# Fitting an antibody to the loops of a pentapeptide repeat protein

The site on this pentapeptide repeat-containing protein from Alphaproteobacteria posed a problem of mixed chemistry. Its loops placed hydrophobic side chains beside a pair of arginines and a run of small polar residues, so a binder had to cover greasy surface while accommodating charges and backbone hydrogen-bonding groups.

Target sequence: MRQLVRERPKPRVNISGAFIRRSGLEGADLSHADLSEADAANSSFRGADFENTNLRGTKLQGADLRDARNLTEEQIRSAVIDERTRLPDHLAHLSPGNS

Starting antibody Fv: VH: QVQLVQSGAEVKKPGSSVKVSCKASGGSISRIDLSWVRQAPGQGLEWMGWIIPILGTANYAQKFQGRVIITADESSNTAYMELNSLKSEDTAVYYCAKADGFSLSKDEGEENRNFNIWGQGTMVTVSS VL: DIVLTQTPLSLPVSLGDQASISCRSSQSVLDDDDLYLLHWYLQKPGQSPKLLIYKVSNRASGVPDRFSGSGSGTDFTLKISRVEAEDLGVYFCSQFQEDHSATFGAGTKLELK

A model of the two together, with the target as the first chain:
Amino acid sequence: MRQLVRERPKPRVNISGAFIRRSGLEGADLSHADLSEADAANSSFRGADFENTNLRGTKLQGADLRDARNLTEEQIRSAVIDERTRLPDHLAHLSPGNS
Amino acid sequence: QVQLVQSGAEVKKPGSSVKVSCKASGGSISRIDLSWVRQAPGQGLEWMGWIIPILGTANYAQKFQGRVIITADESSNTAYMELNSLKSEDTAVYYCAKADGFSLSKDEGEENRNFNIWGQGTMVTVSS
Amino acid sequence: DIVLTQTPLSLPVSLGDQASISCRSSQSVLDDDDLYLLHWYLQKPGQSPKLLIYKVSNRASGVPDRFSGSGSGTDFTLKISRVEAEDLGVYFCSQFQEDHSATFGAGTKLELK
């Protein structure tokens, strides 16, 4: 059953280059957002939605991405991660020292 | 510089709810790191929760989880804190406050994470 | 959860006195850059809190240099070299935690003898 009152889509979020270190962003709707070059080190993205999110050059050292939704291998390969970055199970092979 | 103006004082009965507003001027509510902090009469400050509206994220202190809802409305440039199932110990002044150091602009952020801008406070009295 | 313990809770002074307020954290507050996210606020009667000192020792804009902060590990201090009437009120220490939450000390009331 669809919602009967559906206004318009949420505007795309552009936070390219933003400084968001150590932020609790659990469950955030980041779909279609531009996080390119953002500094999100040590932030929690548990359960956040990354559908079509731009992660090019995004600093994710120490970030917690467990249970992240719609996160792709291409997105993680385009971002900056380290051994402390926690990835969803299906992307665990991308962790430094697993390959 | 952002300024925060809150709604007026409220008197509520136990078991009811209150919704306090925090209107921003001089900047967009959607692009700030906003917390709610309360202060019971003669007591210290207690952090309740936080929102960054543009990122669609709100988080709550464990004590308030399930009773507090923090939201923002971009069209009115206003954030809200709703506290449900009120008790007499919820009698307090409720503040909204902007944290410093978070930035959505390239190269403007720094690791400060202090509350540099506060609303004027909203007294909520819960009594029979 | 981190607990901030302030001492004293009440500090009677005469104008011109030195004043010293302690804040002790139950856990170390270092961030990834070896910085402490411990801050001080002043709340005057009937007013909102205002930022005084951030990251241990940095004065906020407009704060006179008679205010200084220091400390490391779990022990932090706010000092006022010469108390003026405008300095009276309640002082709170505060810290941010890794989960984006904040905690506050119980406050120290600086008041005239």

All structures were computed, and every effect on binding was judged from a prediction model's rating of the interface, not from experiment. Residues are numbered sequentially along each chain, without an antibody numbering scheme. Each round was compared with the parent, the best design up to that point.

## 1. Heavy-chain G109F

Gly109, in CDR-H3, only grazed the target's Phe19. Replacing it with phenylalanine was predicted to boost binding greatly, and the variant became the parent.

The new ring packed against Phe19. Heavy-chain Lys106 also gained contacts with target Phe19 and Asp39 and a backbone hydrogen bond to Gly17, although light-chain Asp31 lost its salt bridge to target Arg22. Covering an exposed aromatic ring probably helped settle the loop.

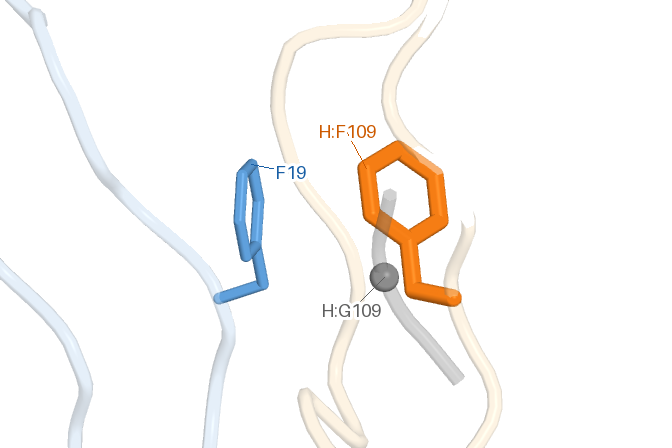
Heavy-chain G109F beside target Phe19, with the old side chain in gray, the new one in orange and target residues in blue. In every panel, a dashed line is a polar contact in that particular model; only those that persist from model to model count as bonds in the text.

## 2. Heavy-chain F109V

Valine replaced the ring that packed on target Phe19. A large loss of binding was predicted, so the parent stayed.

Val109 still touched Phe19, but heavy-chain Lys106 lost the contacts it had just gained. A small branched side chain apparently could not support the same loop arrangement.

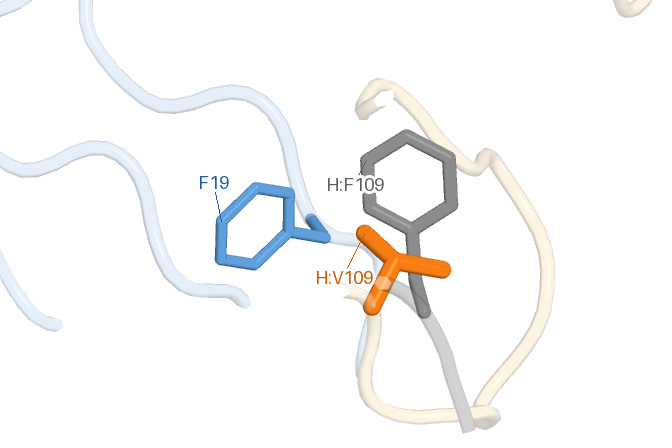
Heavy-chain F109V with target Phe19.

## 3. Heavy-chain F109L

The same phenylalanine, resting on target Phe19, became leucine. This was predicted to diminish binding sharply, and Phe109 was retained.

The model could not place the complex reliably. Together with the valine result, this suggested that the position needed a broad, flat ring and that hydrophobicity alone was insufficient.

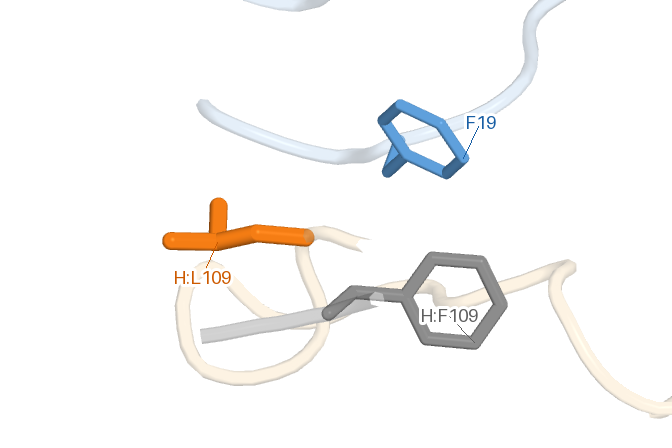
Heavy-chain F109L with target Phe19.

## 4. Light-chain D32Q

In the parent, Asp32 of CDR-L1 formed a salt bridge with target Arg21. The mutation to glutamine was predicted to diminish binding and was dropped.

Gln32 still hydrogen-bonded to Arg21, but a neutral amide lacks the carboxylate's attraction to arginine, which may explain the loss.

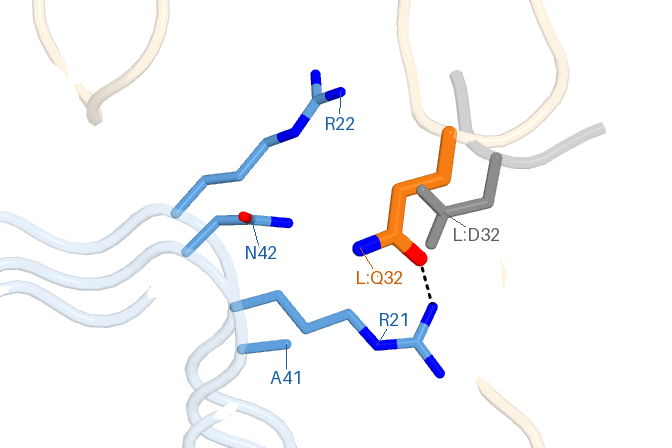
Light-chain D32Q with target Arg21, Arg22, Ala41 and Asn42.

## 5. Heavy-chain L104I

Leu104, in CDR-H3, lay loosely against the target from Ile15 to Ala18. Its isomer isoleucine was predicted to diminish binding severely, leaving the parent in place.

No dependable binding geometry emerged. Isoleucine branches closer to the backbone, so shape may have mattered more here than leucine's light contacts implied.

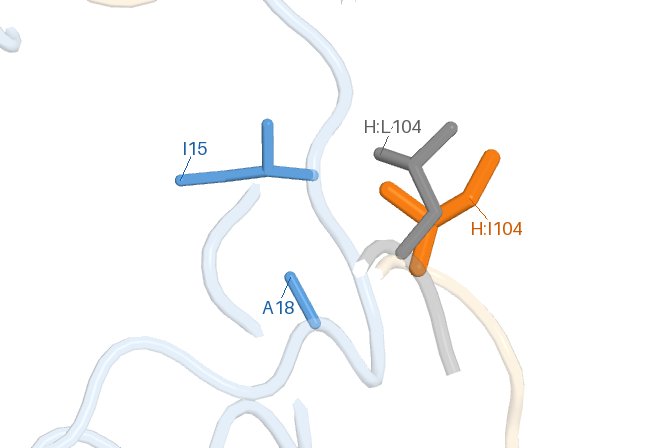
Heavy-chain L104I with target Ile15 and Ala18.

## 6. Heavy-chain T57V + K106P

Thr57, in CDR-H2, packed on target Leu25 and Ala28. Lys106, in CDR-H3, touched target Phe19, Ala38 and Asp39 and made a backbone hydrogen bond with Gly17. Together the mutations were predicted to diminish binding, and neither was kept.

Val57 preserved threonine's packing, whereas Pro106 merely rested on Gly17. Proline has no backbone NH and restricts loop shape, making it a plausible cause, but the mutations were not tested separately.

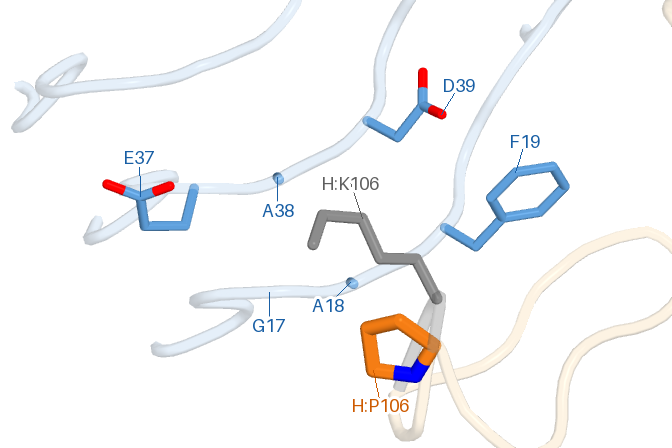
Heavy-chain K106P with target Gly17, Ala18, Phe19, Glu37, Ala38 and Asp39.

## 7. Heavy-chain L104N

Asparagine replaced the leucine that skimmed target Ile15 to Ala18. The model predicted greatly diminished binding, so Leu104 remained.

The complex again had no reliable arrangement. Asparagine branches at the same carbon as leucine but is polar, suggesting that this position needed nonpolar character as well as shape.

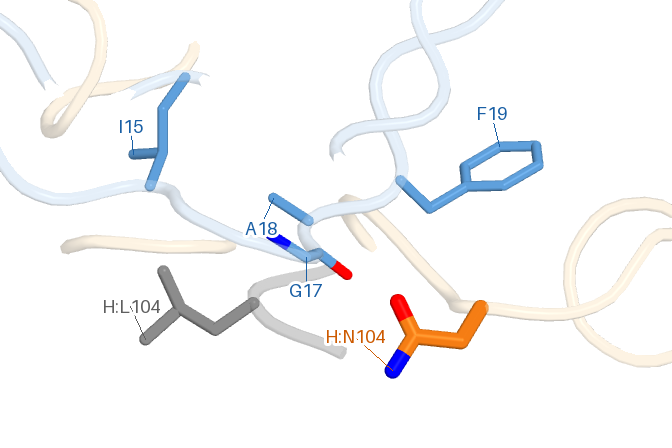
Heavy-chain L104N laid onto the parent's pose, with target Ile15, Gly17, Ala18 and Phe19.

## 8. Heavy-chain I52G + S105M

Ile52, in CDR-H2, brushed target Ile20 and Leu25, while Ser105, in CDR-H3, brushed Gly17 and Ala18. The pair was predicted to diminish binding markedly and was discarded.

The antibody shifted on the target, with Gly52 just reaching Gly24 and Met105 just reaching Phe19. Some new contacts formed, but heavy-chain Trp50, Leu55 and Thr57 lost packing on target Ser23, Ile15 and Leu25, respectively. Either lost support in CDR-H2 or added bulk in CDR-H3 could have caused the shift.

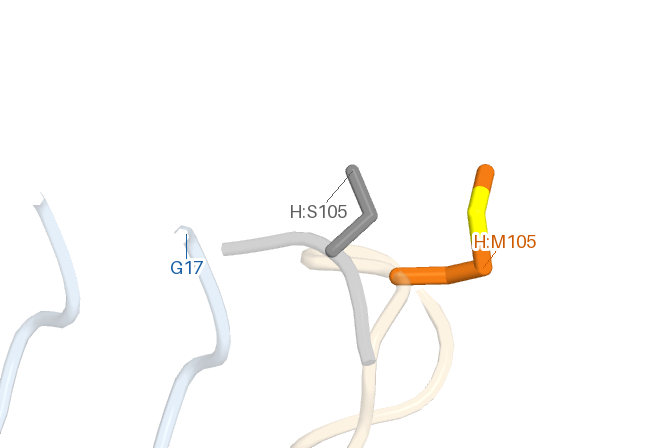
Heavy-chain S105M with target Gly17.

## 9. Heavy-chain L55I + S103A

Leu55, in CDR-H2, packed on target Val13, Ile15 and Leu30. Ser103, in CDR-H3, made a backbone-to-backbone hydrogen bond with target Phe19. This combination was predicted to boost binding and became the new parent.

Ile55 lay against Ile15 and Leu25, and Ala103 kept the backbone bond, which needed no hydroxyl. Heavy-chain Glu111 gained a salt bridge to target Arg21, while Lys106 lost its hold on target Gly17 and Asp39. A better hydrophobic fit may have contributed, but neither mutation could be credited alone.

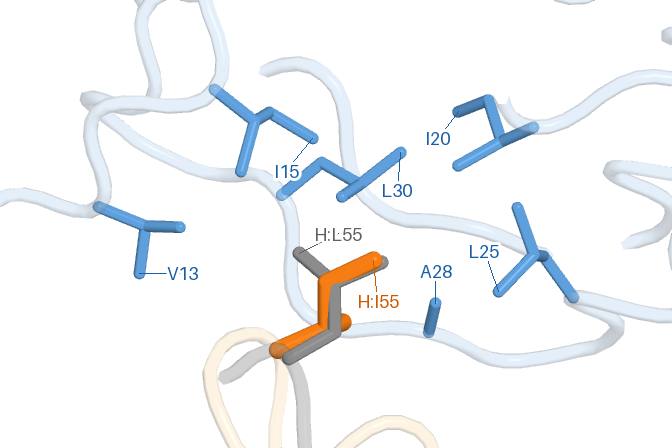
Heavy-chain L55I with target Val13, Ile15, Ile20, Leu25, Ala28 and Leu30.

## 10. Light-chain D99I

Asp99, in CDR-L3, had no consistent contact with the target. Isoleucine there was predicted to boost binding, and it was carried forward.

Ile99 packed on target Arg22, Ser23, Ser43 and Ser44, and neighbouring light-chain His100 gained packing and a hydrogen bond with target Glu26. Even polar residues offer carbon surface, and isoleucine probably covered it better than a carboxylate that preferred water.

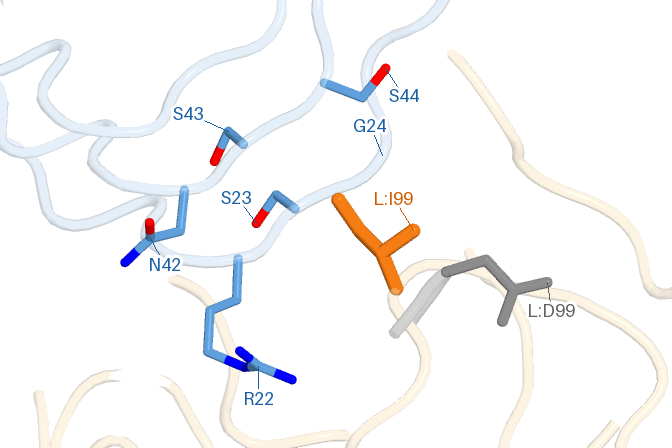
Light-chain D99I with target Arg22, Ser23, Gly24, Asn42, Ser43 and Ser44.

## 11. Heavy-chain T57N + L104K

In this parent, Thr57 packed on target Ala28 and Leu104 on target Ile15. The double mutation was predicted to diminish binding steeply and was not adopted.

Asn57 touched Leu25 and Ala28 and hydrogen-bonded to the backbone of target Glu26. Lys104, however, found no stable partner, and heavy-chain Ile55 lost Ile15. A charge beside this hydrophobic patch was the likelier problem, though this round could not separate the mutations.

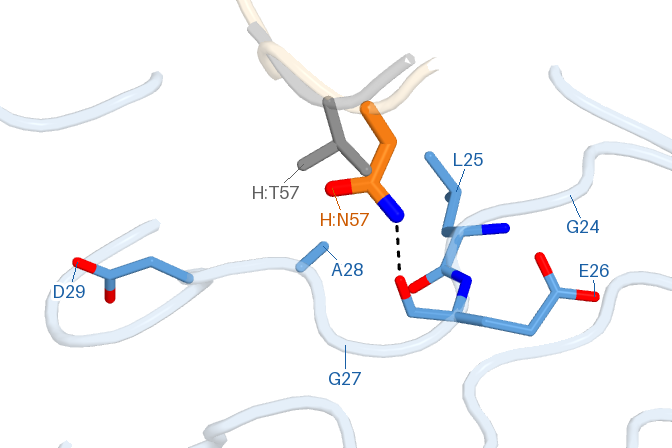
Heavy-chain T57N with the target stretch from Gly24 to Asp29.

## 12. Heavy-chain F102T

Phe102, in CDR-H3, packed on target Ala18 and Ile20. With threonine in its place, predicted binding fell greatly, and the parent was unchanged.

Thr102 retained only Ile20, while heavy-chain Trp50, Leu104 and Glu111 lost packing on target Ser23, Ile15 and Arg21, respectively. The ring probably both filled hydrophobic space and braced the surrounding interface.

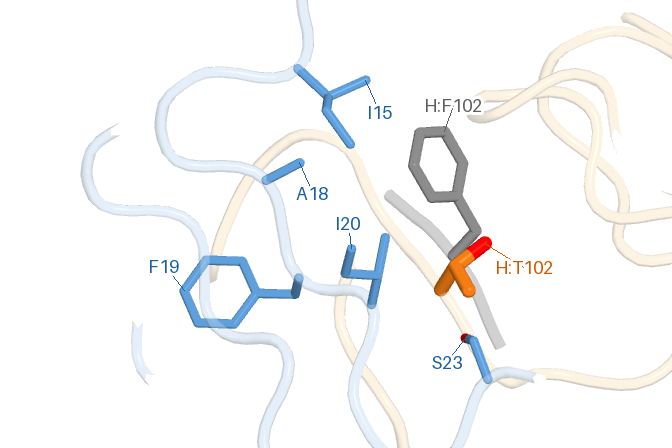
Heavy-chain F102T with target Ile15, Ala18, Phe19, Ile20 and Ser23.

## 13. Heavy-chain T57W

Tryptophan replaced the threonine resting on target Ala28. Binding was predicted to stay about the same, so Thr57 was kept.

Trp57 packed on target Leu25, Glu26 and Ala28 and hydrogen-bonded to the Glu26 backbone, while heavy-chain Asn59 lost packing on target Gly24. The position evidently had room, but the added contacts brought no clear benefit.

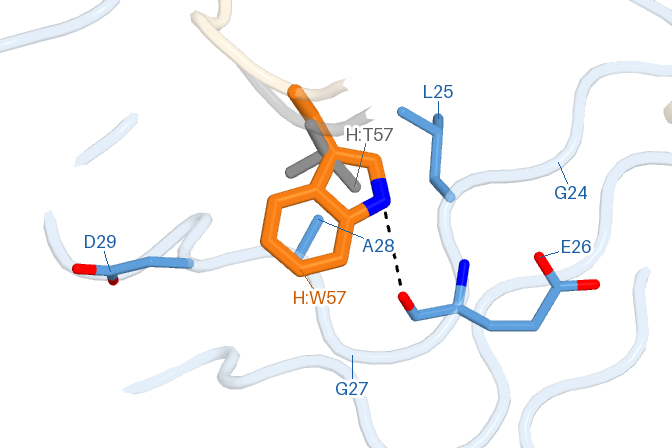
Heavy-chain T57W with the target stretch from Gly24 to Asp29.

## 14. Light-chain L37I

Leu37, in CDR-L1, made no lasting target contact. The mutation was predicted to leave binding essentially unchanged and was not kept.

Ile37 only grazed target Arg22, consistent with a tolerant position at the edge of the interface.

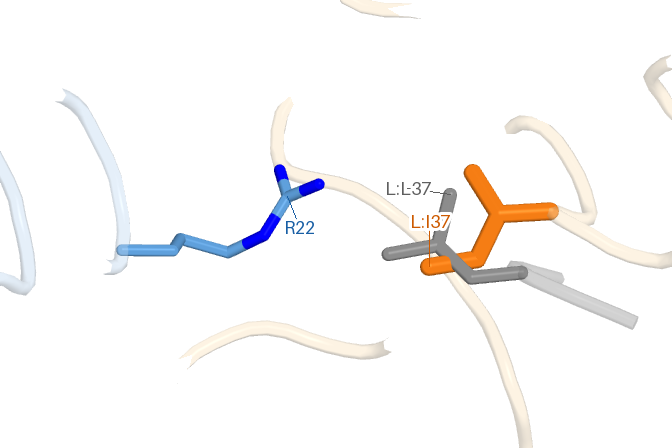
Light-chain L37I with target Arg22.

## 15. Heavy-chain L104K

Here lysine alone replaced the leucine packed on target Ile15. It was predicted to diminish binding strongly, and the parent stood.

Lys104 brushed target Asn14, Ser16, Gly17 and Ala18 but did not pack on Ile15, and heavy-chain Ile55 again lost that contact. This mutation was therefore enough to produce a loss like that of round 11. As with isoleucine and asparagine, the likely fault was a failure to match leucine's combination of shape and nonpolar surface.

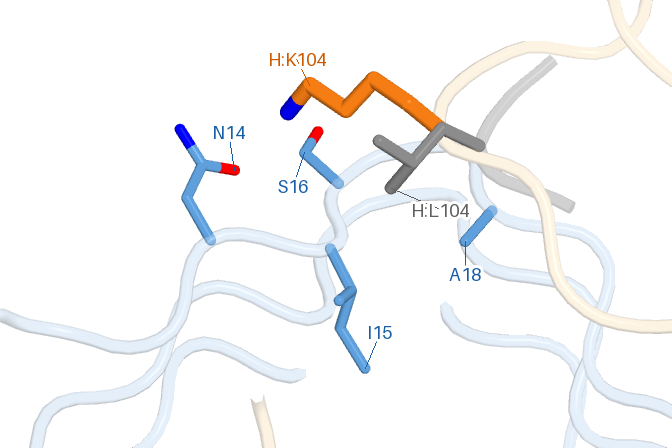
Heavy-chain L104K with target Asn14, Ile15, Ser16 and Ala18.

## 16. Light-chain E98D

Glu98, in CDR-L3, just reached target Arg22. Shortening it to aspartate had no appreciable predicted effect on binding, so the parent was retained.

Asp98 had no regular target contact, suggesting that the original touch had contributed little.

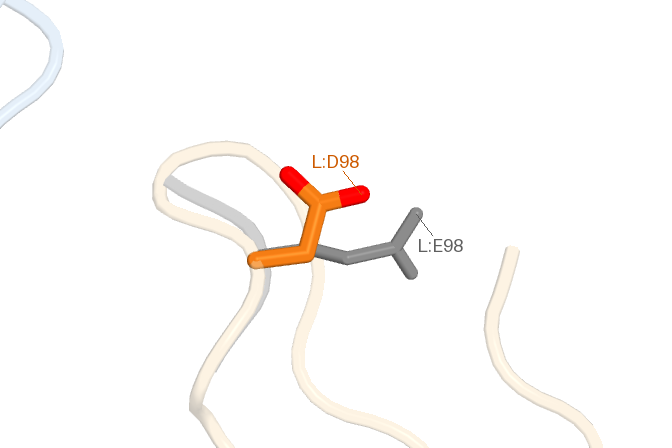
Light-chain E98D, with no target residue close enough to be drawn.

## 17. Light-chain Q97K + E98T

In CDR-L3, Gln97 hydrogen-bonded through its backbone to target Arg22, which Glu98 also grazed. The pair was predicted neither to boost nor to diminish binding noticeably and was not adopted.

Neither new residue held a persistent target contact. The contacts did not explain why losing the hydrogen bond cost so little.

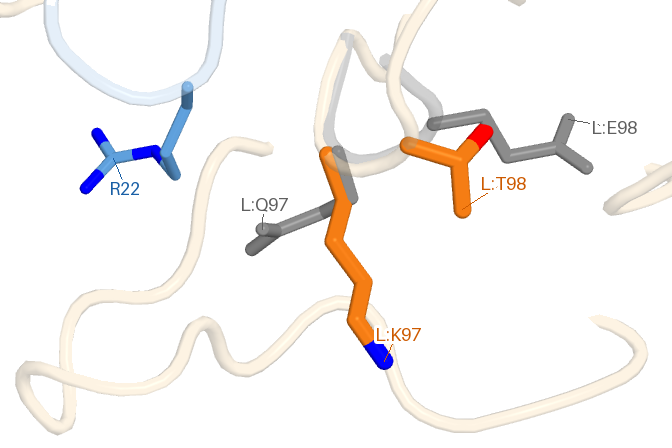
Light-chain Q97K + E98T with target Arg22.

## The best design

The round 10 design was best overall, carrying heavy-chain L55I + S103A + G109F and light-chain D99I. It had a confidently modelled interface and was predicted to bind far better than the starting antibody.

Final antibody Fv: VH: QVQLVQSGAEVKKPGSSVKVSCKASGGSISRIDLSWVRQAPGQGLEWMGWIIPIIGTANYAQKFQGRVIITADESSNTAYMELNSLKSEDTAVYYCAKADGFALSKDEFEENRNFNIWGQGTMVTVSS VL: DIVLTQTPLSLPVSLGDQASISCRSSQSVLDDDDLYLLHWYLQKPGQSPKLLIYKVSNRASGVPDRFSGSGSGTDFTLKISRVEAEDLGVYFCSQFQEIHSATFGAGTKLELK

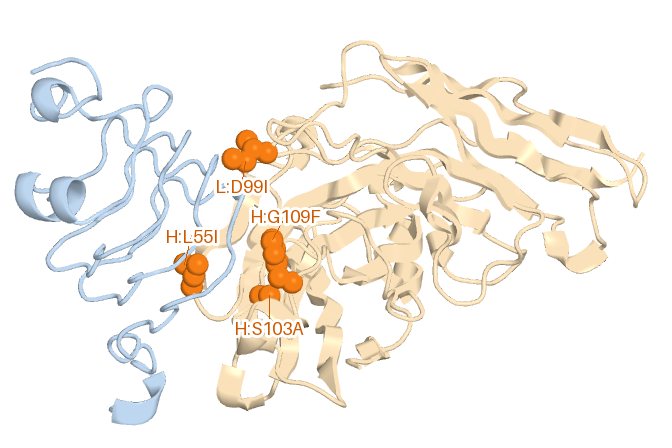
The whole final complex, with the target in pale blue, the antibody in pale orange and side chains that differ from the start as orange spheres.

## What the target wants from a binder

The predictions favored a hydrophobic CDR-H3 of specific shape: heavy-chain Phe109 against target Phe19, Phe102 against Ala18 and Ile20, and Leu104 against Ile15. Heavy-chain Ile55 on target Ile15 and Leu25 and Ala103, backbone-bonded to target Phe19, were favored as a pair.

On the light chain, the predictions favored isoleucine at 99, covering target Arg22, Ser23, Ser43 and Ser44. They also preferred aspartate to glutamine at 32, although in the final model that residue bonded to target Asn42 and heavy-chain Glu111 paired with target Arg21.

The changes to avoid were smaller, nonaromatic side chains at heavy-chain 102 and 109, polar, charged or even isomeric replacements for Leu104, and the heavy-chain pairs T57V + K106P and I52G + S105M. Tryptophan at heavy-chain 57 and the mutations tried at light-chain 37, 97 and 98 were tolerated without a predicted gain.